# Reshaping a minibinder for a chagasin domain protein

The target is a proteinase inhibitor I42 chagasin domain-containing protein from Methylococcaceae, possibly a single domain of it. Its binding site spans several strands and their neighboring loops, mixing hydrophobic patches, acidic side chains and accessible backbone.

Target sequence: MRLSENDSGKTVEINASNELELILPGKSTTGYVWEVSSLDLNILELSETRFIASDKAIGAGGIEIIKLHPIATGKSKVKLIFHKPFEKNELPLKTFEVTVIIKETVMNK

Starting minibinder, 91 residues: DDDDERRAARRLLREAYEASLSMRPEERRMWRFSLRVLAVFFEKIAAARGDPKLRRLYRLQLERYLEQFRDIASNLDGYEDFYLRFRRLAQ

Folding the sequences together gives this model.
Amino acid sequence: MRLSENDSGKTVEINASNELELILPGKSTTGYVWEVSSLDLNILELSETRFIASDKAIGAGGIEIIKLHPIATGKSKVKLIFHKPFEKNELPLKTFEVTVIIKETVMNK
Amino acid sequence: DDDDERRAARRLLREAYEASLSMRPEERRMWRFSLRVLAVFFEKIAAARGDPKLRRLYRLQLERYLEQFRDIASNLDGYEDFYLRFRRLAQ
Repeated sequence: MRLSENDSGKTVEINASNELELILPGKSTTGYVWEVSSLDLNILELSETRFIASDKAIGAGGIEIIKLHPIATGKSKVKLIFHKPFEKNELPLKTFEVTVIIKETVMNK
Repeated sequence: DDDDERRAARRLLREAYEASLSMRPEERRMWRFSLRVLAVFFEKIAAARGDPKLRRLYRLQLERYLEQFRDIASNLDGYEDFYLRFRRLAQ
């Protein structure tokens, strides 16, 4: 399942064989990063994160790709914040959140 | 030893910071922001020593930031050595 910034606030259901992919607008080398701030690590794990720049310029905009892999059935809040992690007590510039329900894959054989 | 790894990481970050003094102002600023991000995530990994799942979460994020740092620093002497050494310390 692939979600974008416009999907923030949704509840989604996936089965344990599915992967969740988040596509978030980001910036390279500005000190701002998308950090995972809430995740139930008994239910979901981060499998990959990468950035695709829109051009080669320093500070270029682009797309942060964040992949989550189910490891158990259950319900997890997934929250990310777009911030400078070295600046304490600052409000994040952006937030993203989704509630993920992982169900067992239905046996049909 | 966790304290030895922290000291080694701080030394590598200091060396990379000093190397930035020869960069153009705009490149130097972005390089230094990237180093500060790496420093924060290294400390998060160290602080999560007793929690393997949390350590892995921070390691994957650190790895992504380290790859981006590699992209901006590809033309600098000694960057590949910094990349390999810092990545190993964050294991």

Every structure and binding effect described here is computed rather than measured.

Initially, binder helix 2 lies against target loop residues including T29, P85 and F86, while helix 3 crosses target V36, L41 and L46. Each candidate makes several binder replacements in the best design so far and is compared with it.

1. Should we worry that S34Y, R36Y, F41R and R56A might wreck binding? Yes, it is predicted to worsen greatly. Binder F41 had rested on target E35 and P85, and binder R36 on target F86; the other two made only glancing contact. Losing the ring against proline may matter, but no reliable pose emerges to show it.

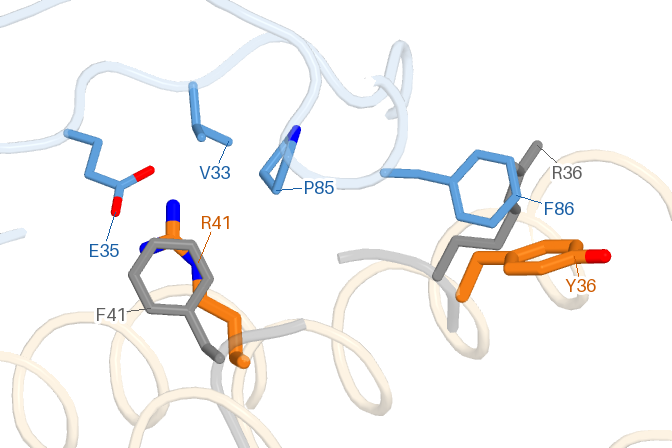
F41R and R36Y near target V33, E35, P85 and F86, with old side chains gray, new ones orange and target residues blue. Here and below, any dashes link polar atoms that lie close in one sampled model; the text counts only contacts that most of the models share.

2. Is binding better after V37H, V40F, K44H and K53F, or not? Not; the prediction is far worse, with no dependable placement. The binder valines had fitted against target P85 and F86, where rings may be too bulky. Also removed are the lysines that formed a salt bridge with target E35 and hydrogen bonds with target L41 and N42.

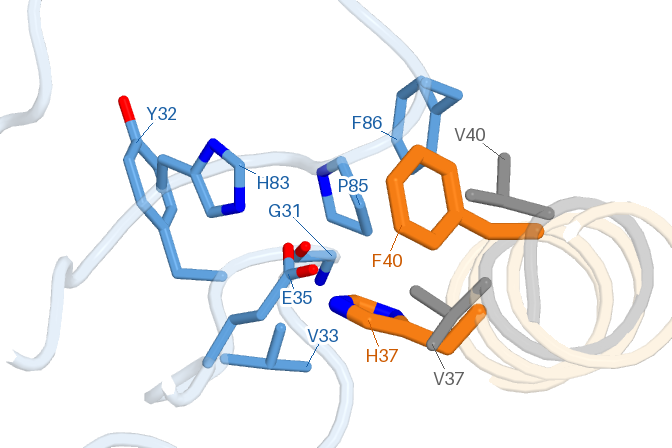
V37H and V40F laid onto the earlier design's pose, near target G31, V33, P85 and F86.

3. If built, would the K44I, Y58R, Y65N and I72V candidate beat the best design so far? Probably not; it is predicted to fall far short. Binder R58 gains a hydrogen bond to the target V36 backbone, but the shorter binder N65 loses tyrosine's bond to the target W34 backbone. The salt bridge to target E35 and packing against target T29 and I58 also disappear.

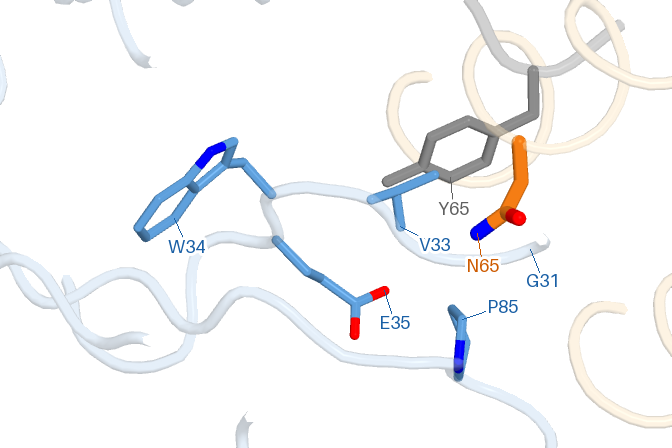
Y65N beside target V33, W34 and P85.

4. What is the verdict on V40K, K53Q and I72H? Strongly detrimental, by prediction. Binder V40 and I72 had offered nonpolar surfaces to the target loops, while binder K53 hydrogen-bonded to target L41 and N42. Polar groups may suit those packing sites poorly, though the new arrangement is too uncertain to tell.

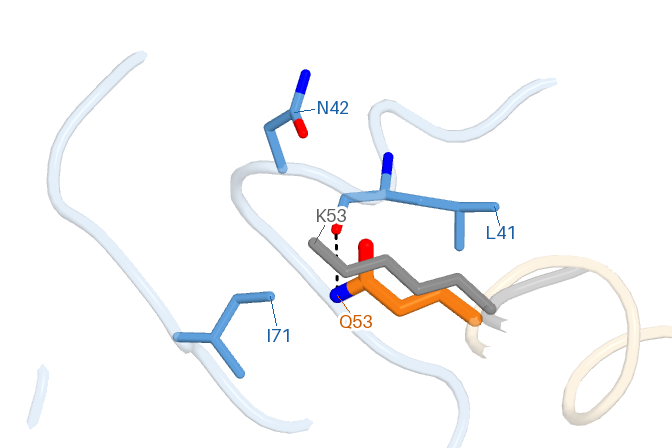
K53Q near target L41, N42 and I71.

5. Might E27D, K53R and I72L spoil binding? No, predicted binding is about the same, and the starting design stays. Binder R53, long and positive like lysine, keeps the bonds to target L41 and N42. Binder L72 reaches target I58 while the shorter binder D27 nearly lets go of it, perhaps an even exchange.

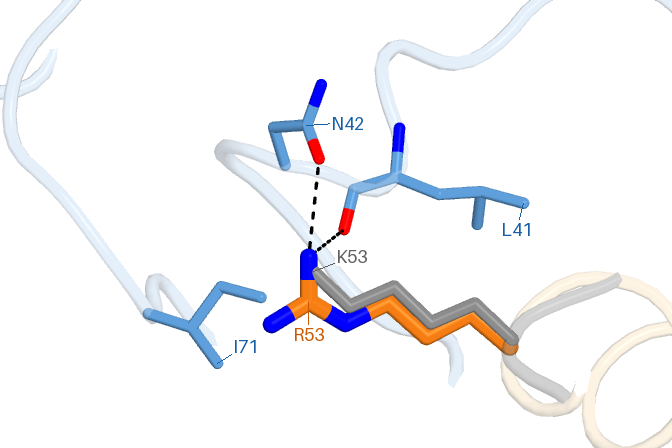
K53R beside target L41, N42 and I71.

6. Does binding improve with R36E, L57V, Y58F and I72L? No, it is computed to be essentially unchanged, so none is kept. Binder E36 still leans on target F86 despite the reversed charge. The smaller binder V57 gives up target V36 but retains target L41 and L46, apparently enough hydrophobic contact in this combination.

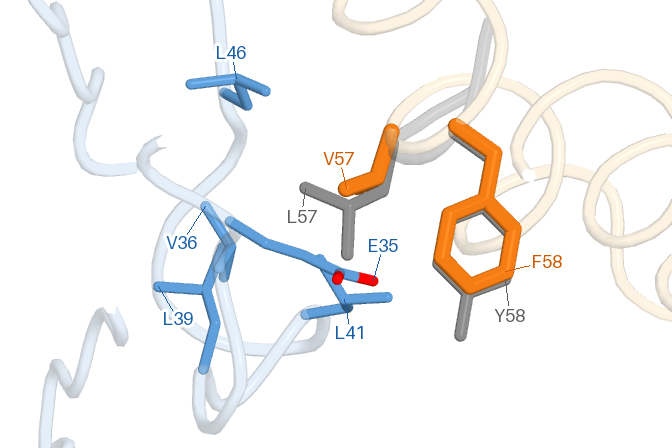
L57V and Y58F near target E35, V36, L41 and L46.

7. Would a candidate with R36Y, L57A and I72V outdo the best design so far? Probably not; it is expected to bind much more weakly and cannot be placed reliably. Binder L57 had covered target V36, L41 and L46. Alanine may be too small for that patch, although the other replacements could share responsibility.

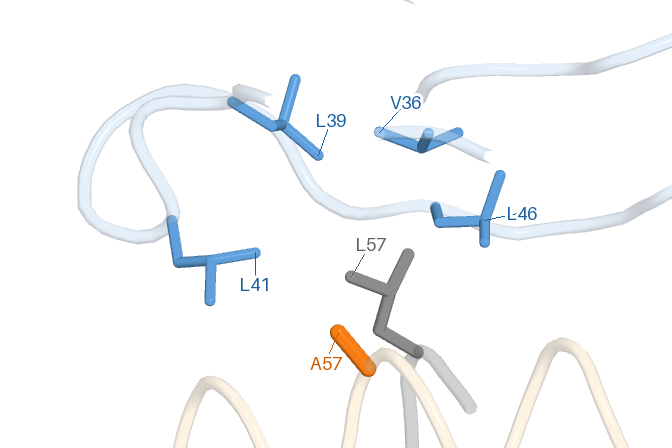
L57A facing target V36, L39, L41 and L46.

8. The verdict on S34Y, R36S and Q61F? Detrimental to predicted binding. Binder Y34 gains a hydrogen bond to the target S28 backbone, and binder F61 spreads over target V36, L46 and T49. However, phenylalanine cannot reproduce glutamine's bond to the target V36 backbone, which may be worth more than the added packing.

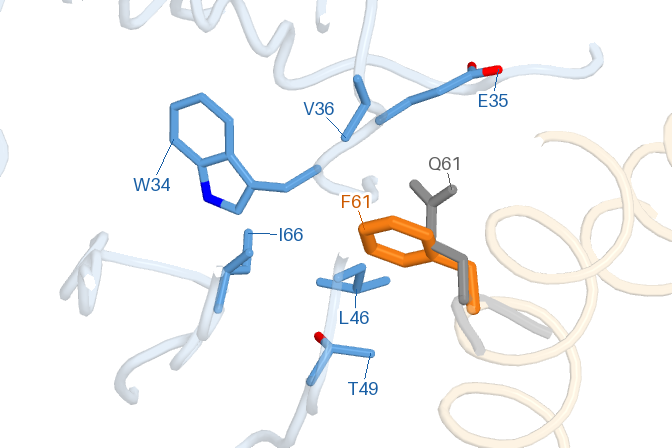
Q61F among target V36, L46 and T49.

9. Is there reason to worry about L57Y, L60F, R64M and Y65F? Yes, modelled binding drops sharply. Binder Y57 adds a bond to the target V36 backbone, but neutral binder M64 loses the salt bridge to target E64. Binder F65 lacks the hydroxyl that bonded to target W34, and binder K53 leaves target L41. These losses plausibly outweigh the gain.

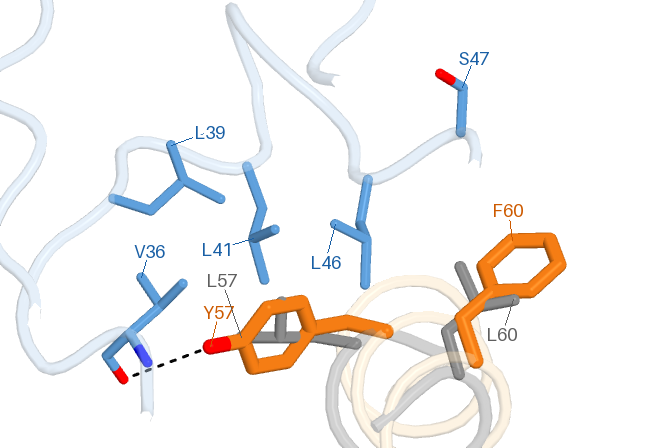
L57Y and L60F near target V36, L39, L41 and L46.

10. Is binding stronger after F41L, L60M, Q61L and Y65F? No, it is predicted to be far weaker, with no trustworthy pose. Binder Q61 and Y65 had hydrogen-bonded to the target backbone at V36 and W34. Their replacements have similar sizes but no polar side-chain groups, a possible reason for the decline.

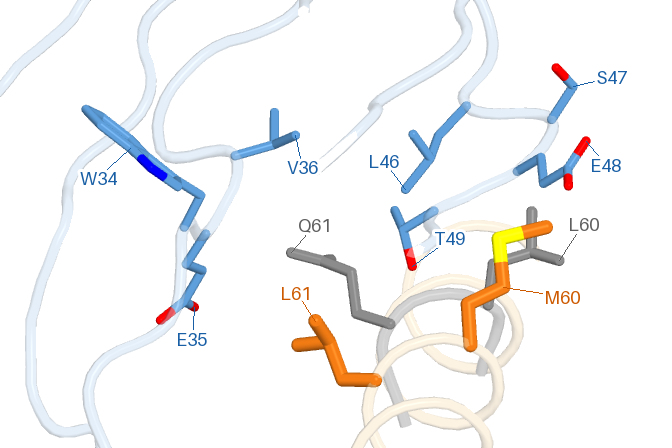
L60M and Q61L beside target V36, L46 and T49.

11. Assuming K44R, R56H, Q61K and Q68Y were built in, would this candidate come out ahead? Probably not; it trails badly in the prediction. Binder K44 had paired with target E35, binder Q61 had bonded to target V36, and binder Q68 had touched target S28. The new geometry is unresolved, so contacts cannot identify the cause.

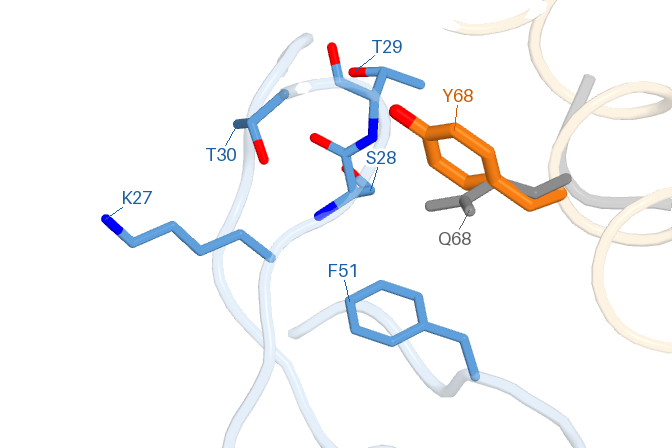
Q68Y laid onto the earlier design's pose, near target K27, S28, T29 and F51.

12. How should we judge F33L, L60V, Q68R and D71L? Beneficial, by prediction, and all four carry forward. Where glutamine only rested on target S28, binder R68 bonds to the backbone of target K27 and Y32, lies against V33 and F51, and forms a salt bridge with E64. Binder V60 adds a backbone hydrogen bond to target T49, binder L33 retains target T30 and F86, and binder L71 makes no lasting contact. Arginine's reach and multiple donors offer an appealing explanation, but its contribution is not isolated.

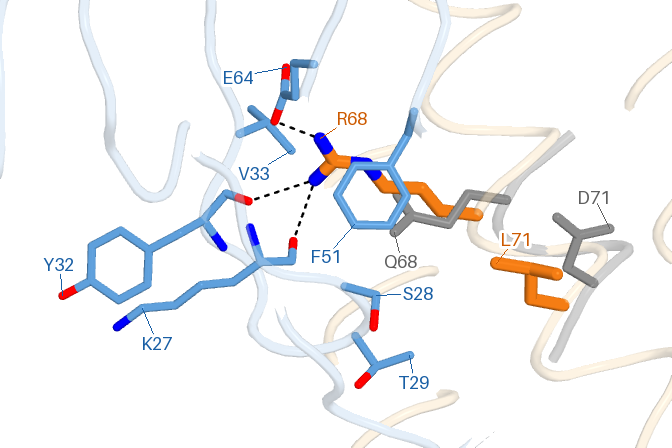
Q68R and D71L with target K27, Y32, V33, F51 and E64.

13. Should V37L, V60F and I72L concern us? Yes, binding is predicted to worsen. Binder L37 loses valine's contact with target G31, and binder F60 trades packing on target E48 and T49 for S47. Although binder L72 adds target I58, the result suggests that compact side chains fit better at one or both valine positions.

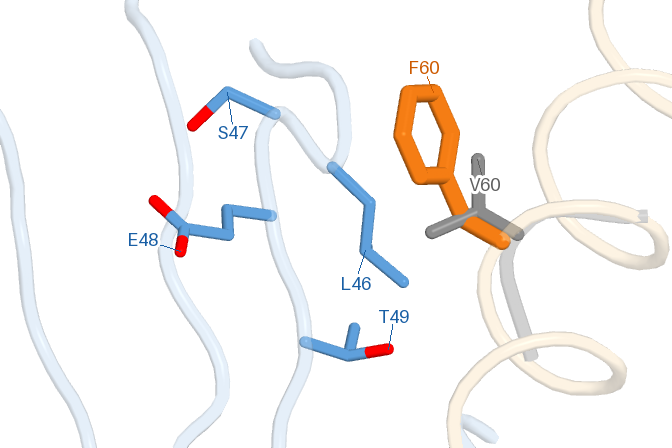
V60F along target L46, S47, E48 and T49.

14. Is binding better with M30Y, R36I, R64S and I72T, or not? Not; it is computed to be worse. Binder S64 hydrogen-bonds to target T49 but drops the bonds to target W34 and E64. Binder T72 releases target T29, and binder L33 leaves target F86. Binder Y30 and I36 keep their partners, so the loosened loop packing elsewhere may contribute.

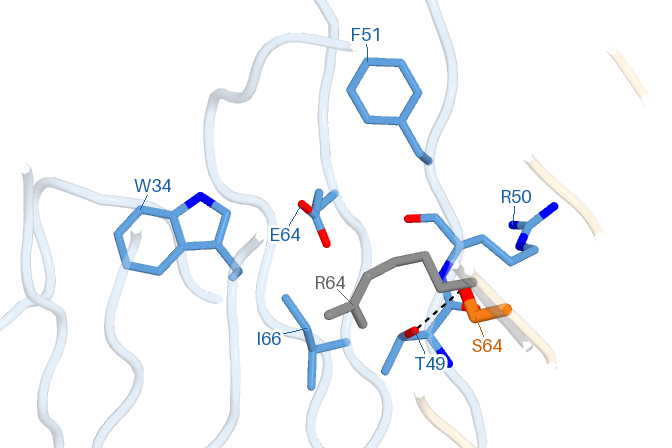
R64S near target W34, T49, R50 and E64.

15. Would building L33G, K44L, K53E and Y58F give a stronger binder? Probably not; it is predicted to be much weaker, with no credible placement. Glycine removes the side chain that met target T30 and F86, and leucine cannot pair with target E35. Glutamate also cannot donate lysine's hydrogen bonds to target L41 and N42. Any of these could matter.

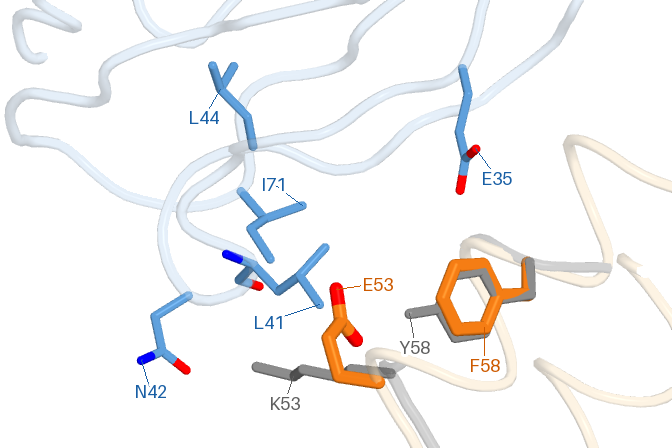
K53E and Y58F laid onto the earlier design's pose, near target E35, L41 and N42.

16. What is the verdict on F41L, K53A and Q61I? Very detrimental to computed binding, with the pose left uncertain. Binder K53 and Q61 had bonded to the target backbone at L41 and V36, which nonpolar side chains cannot do. Removing the aromatic ring beside target E35 may add to the cost.

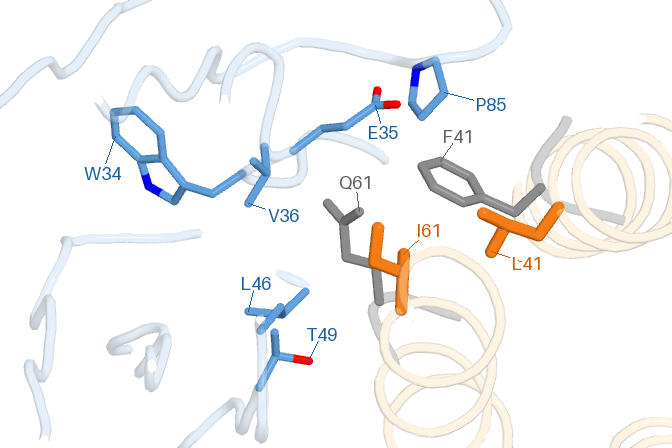
Q61I and F41L near target E35, V36, L46 and P85.

17. Could V40I, R56H and L57F damage binding? Yes, severely, according to the prediction. None of the new side chains holds a stable contact. Their predecessors' packing against target P85, F86, V36, L41 and L46 is gone, as is binder R56's salt bridge to target E45. Extra bulk or lost charge may have unseated the helices.

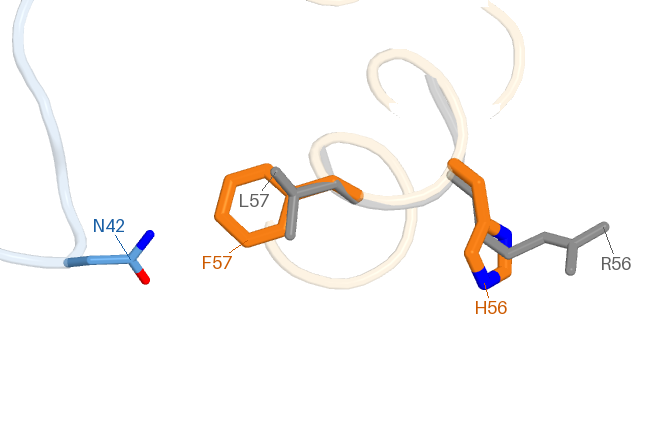
L57F and R56H with target N42, the old binder laid onto the new pose.

18. Is binding better after R36E, R64G and I72L? Better, yes, as predicted, and all three carry forward. Binder E36 and L72 maintain contact with target F86 and T29, respectively. Binder G64 surrenders arginine's bonds and only grazes target T49, while binder R68 gains packing on target S28. The contacts do not readily explain the improvement, though binder R68 may have made a second arginine near target E64 unnecessary.

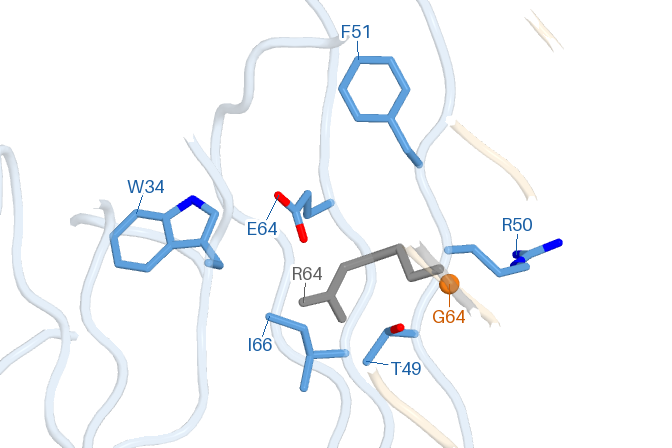
R64G beside target W34, T49, F51 and E64.

19. Would an E36D, G64D and L71M candidate beat the best design so far? Probably not; its predicted binding falls far short. Binder D64 gains hydrogen bonds to target T49 and F51 but brings a negative charge close to target E64, making repulsion a plausible cause. Binder Y65 also loses its bond to target W34, turning to target G31.

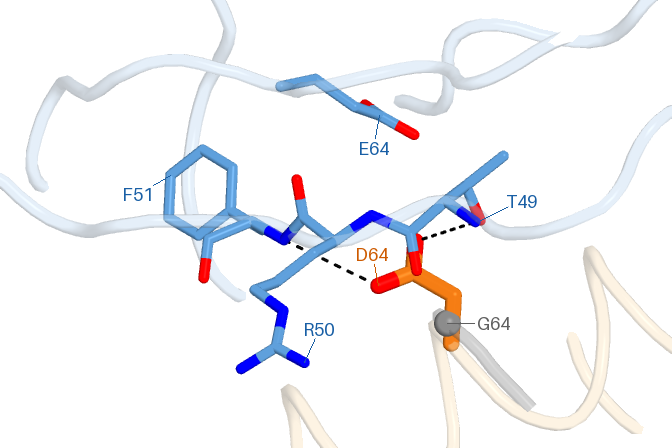
G64D near target T49, R50, F51 and E64.

The best design overall is candidate 18, which carries F33L, R36E, L60V, R64G, Q68R, D71L and I72L. It has a confidently modelled interface and is predicted to bind far better than the start.

Final sequence: DDDDERRAARRLLREAYEASLSMRPEERRMWRLSLEVLAVFFEKIAAARGDPKLRRLYRVQLEGYLERFRLLASNLDGYEDFYLRFRRLAQ

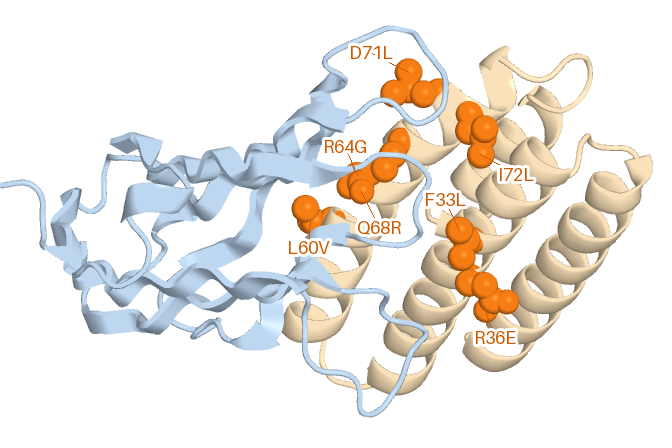
The whole final complex, with the target pale blue, the binder pale orange and side chains that differ from the start as orange spheres.

What does this target want from a binder? Because replacements came in groups, each preference is an inference. The predictions favor hydrophobic side chains of fitting size: binder V37, V40 and F41 around target P85 and F86, binder L57 and V60 around target L46, and leucine or isoleucine at binder position 72 against target T29. They also favor hydrogen bonds to the target backbone from binder Q61, Y65, R68 and a lysine or arginine at 53. Positive charges at binder positions 44, 56 and 68 complement target E35, E45 and E64.

The predictions argue against exchanging those polar anchors for nonpolar groups, enlarging the interface valines, or making binder position 57 tiny or aromatic. With binder R68 in place, they favor glycine at binder position 64 and disfavor an acidic side chain there, next to target E64.